Target, a proteinase inhibitor I42 chagasin domain-containing protein from Flavobacteriaceae (possibly one domain of it): MKHLKYLAVLCLLITISSCTSGPLTETDNNTTVEYQLDSPFQIQLEGDAQGKNKWVLQSEIEPVISLTDQNTKVENNKTIYTFNFKVNTDGEKNLVLSYQTEGLESKTFQVKVIAGTMGRILEE

Starting nanobody: QVQLQESGGGLVQAGGSLRLSCAASGSTSDILITGWYRQAPGKEREFVAGILVERRTHYADSVKGRFTISRDNAKNTVYLQMNSLKPEDTAVYYCAVVPFGSPNIVPDDPSQYKYWGQGTQVTVSS

Structure prediction before any mutation:
Amino acid sequence: MKHLKYLAVLCLLITISSCTSGPLTETDNNTTVEYQLDSPFQIQLEGDAQGKNKWVLQSEIEPVISLTDQNTKVENNKTIYTFNFKVNTDGEKNLVLSYQTEGLESKTFQVKVIAGTMGRILEE
Amino acid sequence: QVQLQESGGGLVQAGGSLRLSCAASGSTSDILITGWYRQAPGKEREFVAGILVERRTHYADSVKGRFTISRDNAKNTVYLQMNSLKPEDTAVYYCAVVPFGSPNIVPDDPSQYKYWGQGTQVTVSS
């Protein structure tokens, strides 16, 4: 049981520091990520192939972060949503996307973005 | 921690309108959903309306078309505009918040809401 507690702590640290290359996906939901100024980053989410429902950015992210582009493609009977962002200024933002459905439960993707603050926070 | 203060309740005649306010303070950047619930005497608390962050809204069937939920980000305040009020709308109205990071989003499930206001009475006379 002690090694399970260490695994839980390690997973928490990994979720706080998801700075690796590649898009953020559903596995990064409810985590904190850090990016330096001018860093691009990507969120990639799956939806139904029918296209009646869609992922939509719900949070106000400017001026800290900008949405630079978004696109979709259908692959393997699923719709893949790609959202491209750029970090512009120092700050923190709770980034929220929702999967819009008619009159039913809404799925969300939630990530806290810490922008460009490490050098300023840590300066002595 | 989020603190909630409702206002705008009162007595109104059937067919009238009323606007409720829910002012939030504390860690307001951490709000995911703000919802309105109501409880009439002898009944369970029931969902009225909810707003996901700033834009996505959801309504109970009984109020759809008559009530509108909206948000003023500058004031950290969510409003419930209630038009065409009926005597069956009489209840104590509560605002409530689901915090950022909540894993399962069911706007009409009161167990998802961590923070609740004290309530404001709405009375609709016939």

The site spans target strand residues N94, V96, S98, E105 to T108 and Q110, with loop residues N30, L57 to E60 and L104. At the start, the binder's CDR1 lies by target N94 and V96, CDR2 by V96 and T108, and CDR3 along the stretch from E105 to V111. Numbering is sequential along each chain, without an antibody scheme, and mutations always refer to the binder. All structures and binding effects here are predictions from modelled interfaces, not measurements.

## L32R

L32R sharply decreases predicted affinity. The CDR1 leucine rests against target V96 and Q110, whereas the arginine design has no reliable pose. A long, charged side chain probably suits the nonpolar surface of V96 poorly. The starting design remains the incumbent.

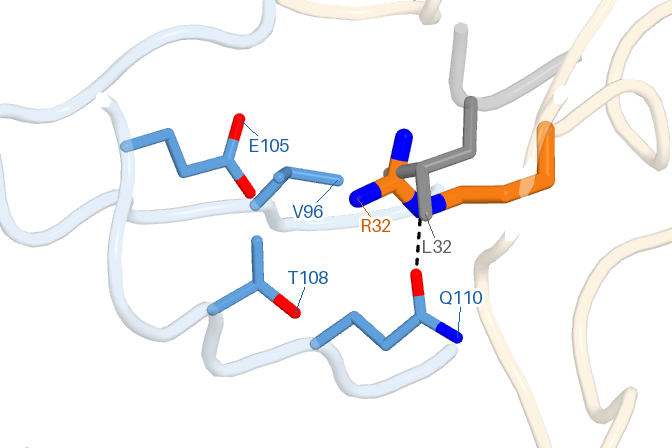
L32R near target V96, E105, T108 and Q110, with the old side chain gray, the new one orange and target residues blue. Each close-up shows one of several predicted models, with close polar atoms joined by dashes; the text follows the consensus of the predictions, so the two can differ.

## I105L

With I105L in CDR3, the modelled interaction gets weaker. Leucine keeps the isoleucine's contact with target T108 and adds E105, which also forms a salt bridge with binder R56. However, binder L32 leaves target Q110, binder V53 leaves target V96, and R56 loses its hydrogen bond to target T101. Moving the side-chain branch seems to shift the wider interface, and I105 stays.

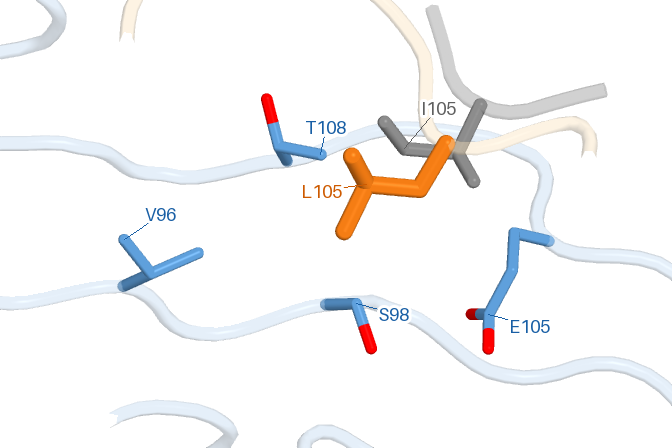
I105L near target V96, S98, E105 and T108, with the old binder overlaid on the new pose.

## I105K

I105K is expected to hurt badly. Isoleucine lies against target T108, but with lysine the binder cannot be placed with confidence. The position seems to favor compact nonpolar packing over a flexible, charged chain, so the incumbent is unchanged.

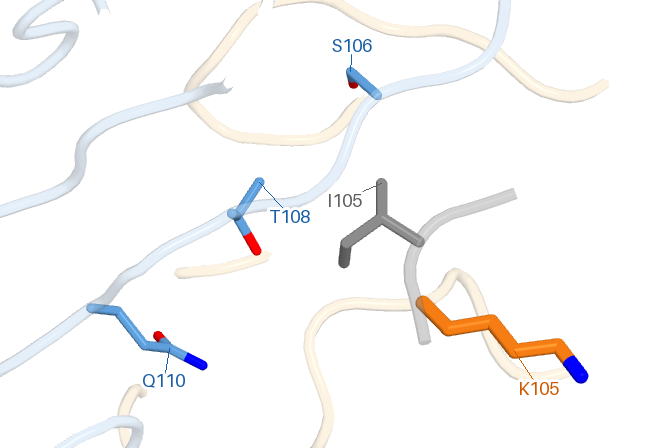
I105K beside target S106, T108 and Q110.

## R56G

Predicted affinity increases with R56G, which becomes the incumbent. The CDR2 arginine touches target Q100 and hydrogen-bonds to the T101 backbone; glycine instead bonds through its own backbone to target Q58. Binder E54 escapes a like-charge approach to target E60 and bonds to that residue's backbone, while binder L52 gains target V96 and binder F47 gains target L104. Removing arginine plausibly lets CDR2 settle against the target's 57–60 loop.

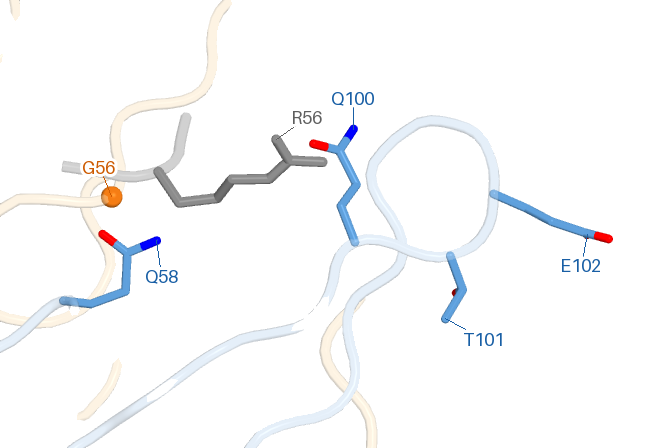
R56G with target Q58, Q100, T101 and E102.

## F100T

F100T makes the modelled interaction much weaker. The CDR3 phenylalanine covers target N94, V96 and Q110, and the threonine design finds no dependable pose. A short, polar side chain probably cannot span this patch. The incumbent keeps F100.

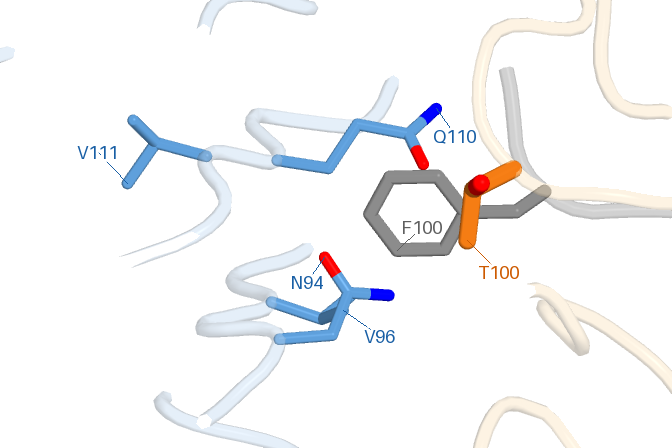
F100T among target N94, V96, Q110 and V111.

## G101D/N104S/I105Y

Together, G101D/N104S/I105Y cause a large decrease in predicted affinity and are dropped. In the incumbent, G101 bonds through its backbone to target Q110, N104 only grazes target E105 and S106, and I105 pairs backbones with target S106 while touching T108. The new pose is uncertain. Aspartate could restrict the glycine's backbone shape, or tyrosine could crowd the strand, but neither effect is isolated.

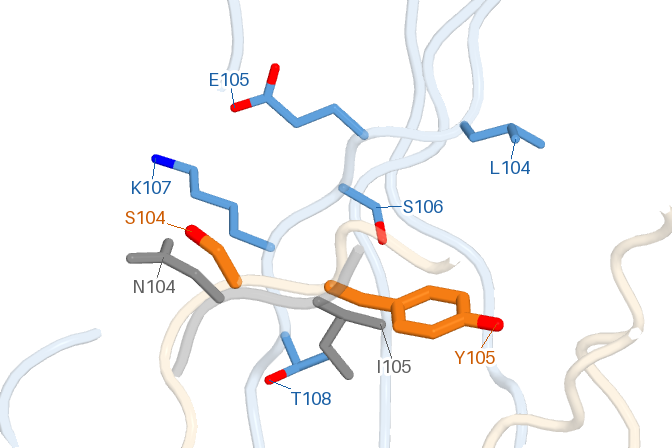
N104S/I105Y along target L104 to T108.

## L52A

L52A is expected to hurt substantially. This CDR2 leucine bridges target Q58 and V96, and alanine leaves the binder without a convincing placement. A methyl group is probably too small to fill the space between loop and strand, so L52 stays.

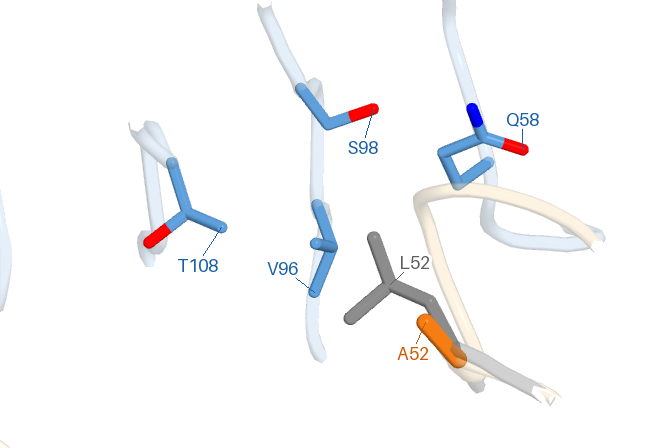
L52A near target Q58, V96, S98 and T108, with the variant overlaid on the earlier pose.

## V53G

The modelled interaction gets stronger with V53G, which joins R56G in the incumbent. Valine contacts target Q58, S59 and V96, while glycine merely brushes Q58. In exchange, binder E54 pairs backbones with target Q58 and binder L52 reaches target T108. Binder F47 and V106 lose their packing, and I105 its backbone bond. Valine's branch close to the main chain may have hindered the fit of CDR2.

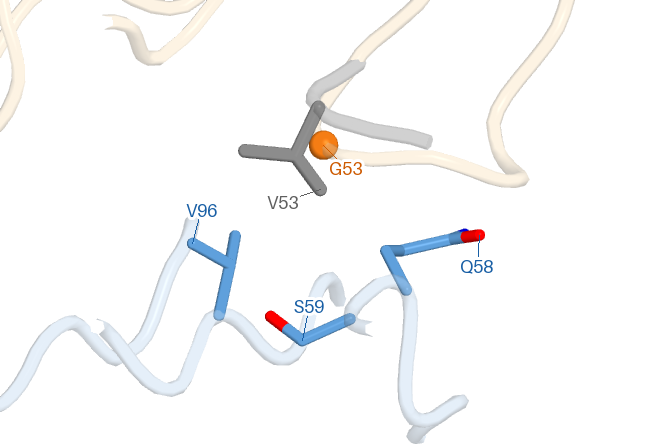
V53G beside target Q58, S59 and V96.

## G53Q

G53Q leaves predicted affinity about the same. Where glycine hardly touches the target, glutamine lies against Q58 and V96 and hydrogen-bonds to S59, but binder L52 loses target T108. These changes may cancel. The position evidently has room for a long side chain, though the incumbent retains glycine.

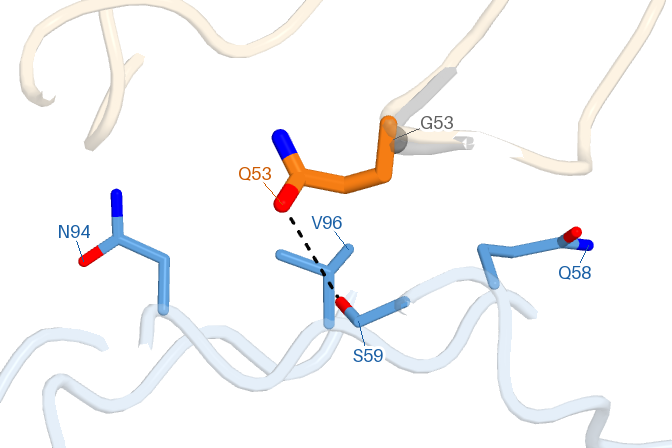
G53Q with target Q58, S59, N94 and V96.

## R55L/F100H/G101T

With R55L/F100H/G101T, the modelled interaction gets far weaker, and the set is discarded. Incumbent R55 pairs backbones with target Q58 and lies against E60, F100 covers the target's V96 patch, and G101 bonds to target Q110. No trustworthy pose shows what replaces them. Losing a positive charge near E60, adding a more polar ring and constraining the glycine position could each contribute.

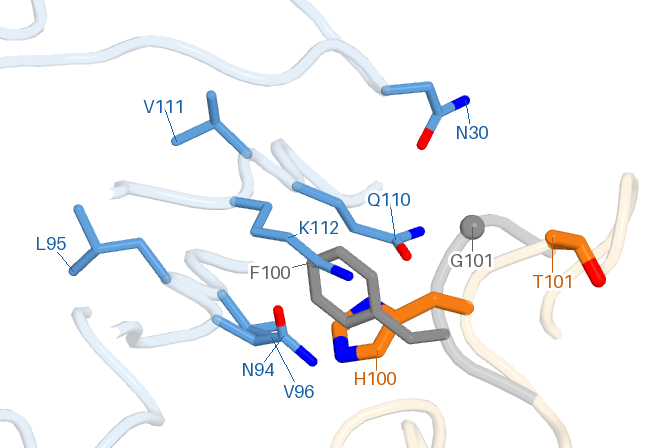
F100H/G101T near target N94, V96, Q110 and V111, with the variant overlaid on the earlier pose.

## D30E/L32I/E54M

D30E/L32I/E54M is expected to hurt greatly, and the incumbent stands. D30 has no stable target contact to lose by this point, but L32 touches target V96 and Q110, and E54 bonds to the backbones of target Q58 and E60. The mutant's placement is unresolved. Altered branching at 32 or a lost polar group at 54 are plausible, unseparated causes.

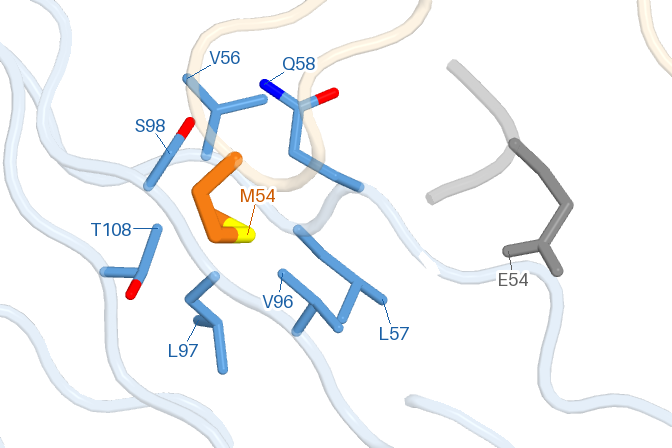
E54M near target L57, Q58, V96 and S98, with the variant overlaid on the earlier pose.

## L32T/L52Y/E54Y

Predicted affinity decreases steeply for L32T/L52Y/E54Y, so it is not kept. The mutations replace both leucines on target V96 and the glutamate bonded to the target's 57–60 loop, and no credible pose emerges. Threonine offers less nonpolar surface and the tyrosines may crowd CDR2, though their separate effects are unknown.

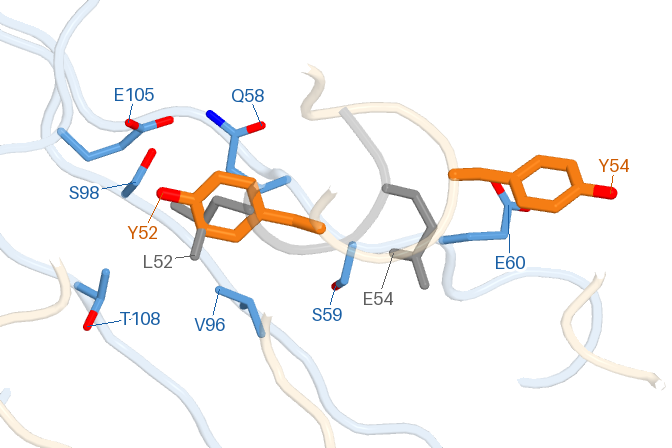
L52Y/E54Y near target Q58, E60, V96 and T108.

## G53Q/G56L/F100M

G53Q/G56L/F100M is expected to help and becomes the incumbent. Q53 again contacts target Q58 and V96 and bonds to S59. L56 keeps the glycine's backbone bond to target Q58 and adds side-chain packing there. M100 covers target N94, V96 and Q110 as phenylalanine did, but misses V111.

Binder R55 trades its backbone pairing with target Q58 for a bond to the L57 backbone. Binder S102 and I105 gain backbone bonds to target T108 and S106, respectively, while binder L52 loses target V96 and T108. Since G53Q alone made little difference, the gain probably involves the other mutations or their combination.

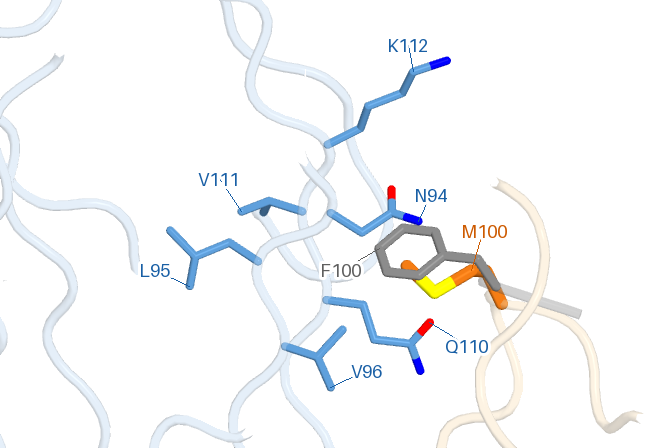
F100M among target N94, V96, Q110 and V111.

## L32V/E54G/R55L

L32V/E54G/R55L leaves the modelled interaction much weaker and is not adopted. Valine keeps target Q110 but misses V96, glycine loses the glutamate's bonds to target Q58 and E60, and leucine retains only Q58 of the arginine's partners. Binder Q53 and L56 also lose hydrogen bonds, and M100 leaves target V96. New contacts from binder F47 and N73 apparently cannot offset this loosening at both loop and strand.

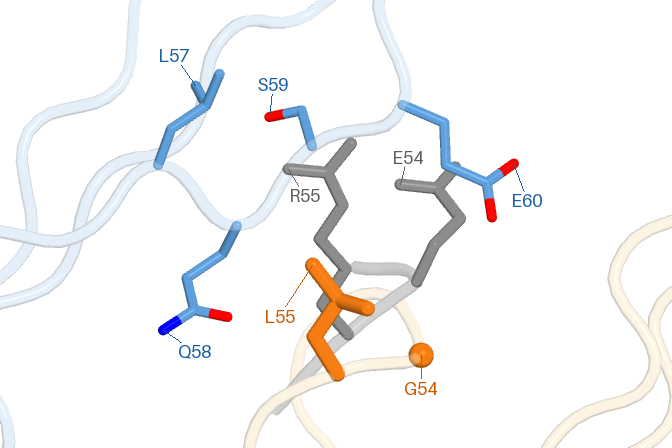
E54G/R55L beside target L57, Q58, S59 and E60.

## P103H/P107Y/D108Y

Predicted affinity decreases with P103H/P107Y/D108Y in CDR3. H103 keeps the proline's backbone pairing with target T108 and adds a bond to target N29. Both tyrosines preserve contact with target L104, and Y107 adds hydrogen bonds to target L104 and S106. Binder Q53 loses its bond to target S59, but the contacts do not readily explain the decline. Replacing the prolines may cost loop rigidity. The incumbent is retained.

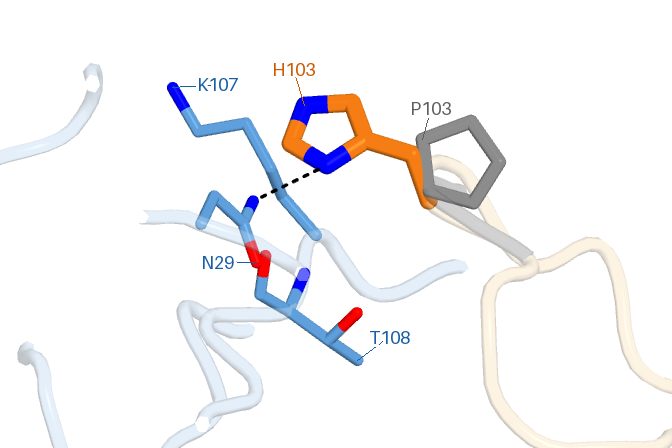
P103H near target N29, K107 and T108.

## What the target favors

The best design carries V53Q/R56L/F100M relative to the start, with far higher predicted affinity and a confidently modelled interface.

Its sequence: QVQLQESGGGLVQAGGSLRLSCAASGSTSDILITGWYRQAPGKEREFVAGILQERLTHYADSVKGRFTISRDNAKNTVYLQMNSLKPEDTAVYYCAVVPMGSPNIVPDDPSQYKYWGQGTQVTVSS

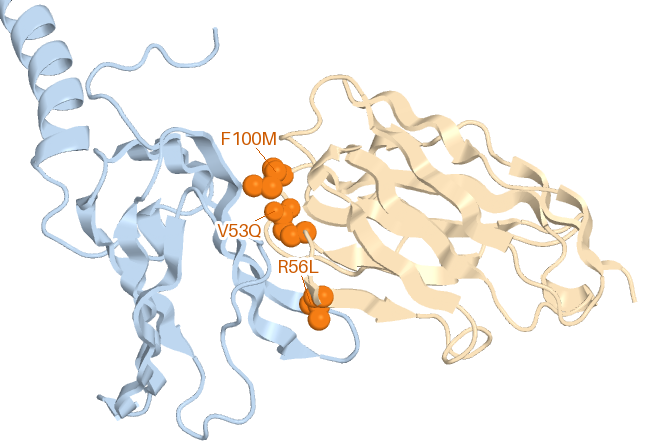
The final complex, with the target pale blue, the binder pale orange and side chains that differ from the start as orange spheres.

The predictions favor nonpolar cover of target V96 and Q110, supplied by leucine at binder 32 and phenylalanine or methionine at 100. Arginine at 32 and threonine at 100 are best avoided.

Against the target's 57–60 loop, they favor leucine over alanine at binder 52, glycine or glutamine over valine at 53, and glycine or leucine over arginine at 56. Binder E54 and R55 supply hydrogen bonds here and appear worth keeping, although they were only changed in combinations.

Along target L104 to Q110, the models favor backbone hydrogen bonding from CDR3, with isoleucine rather than leucine or lysine at binder 105. Binder G101, P103 and P107 are tentatively best preserved, and extra contacts alone are no assurance of higher predicted affinity.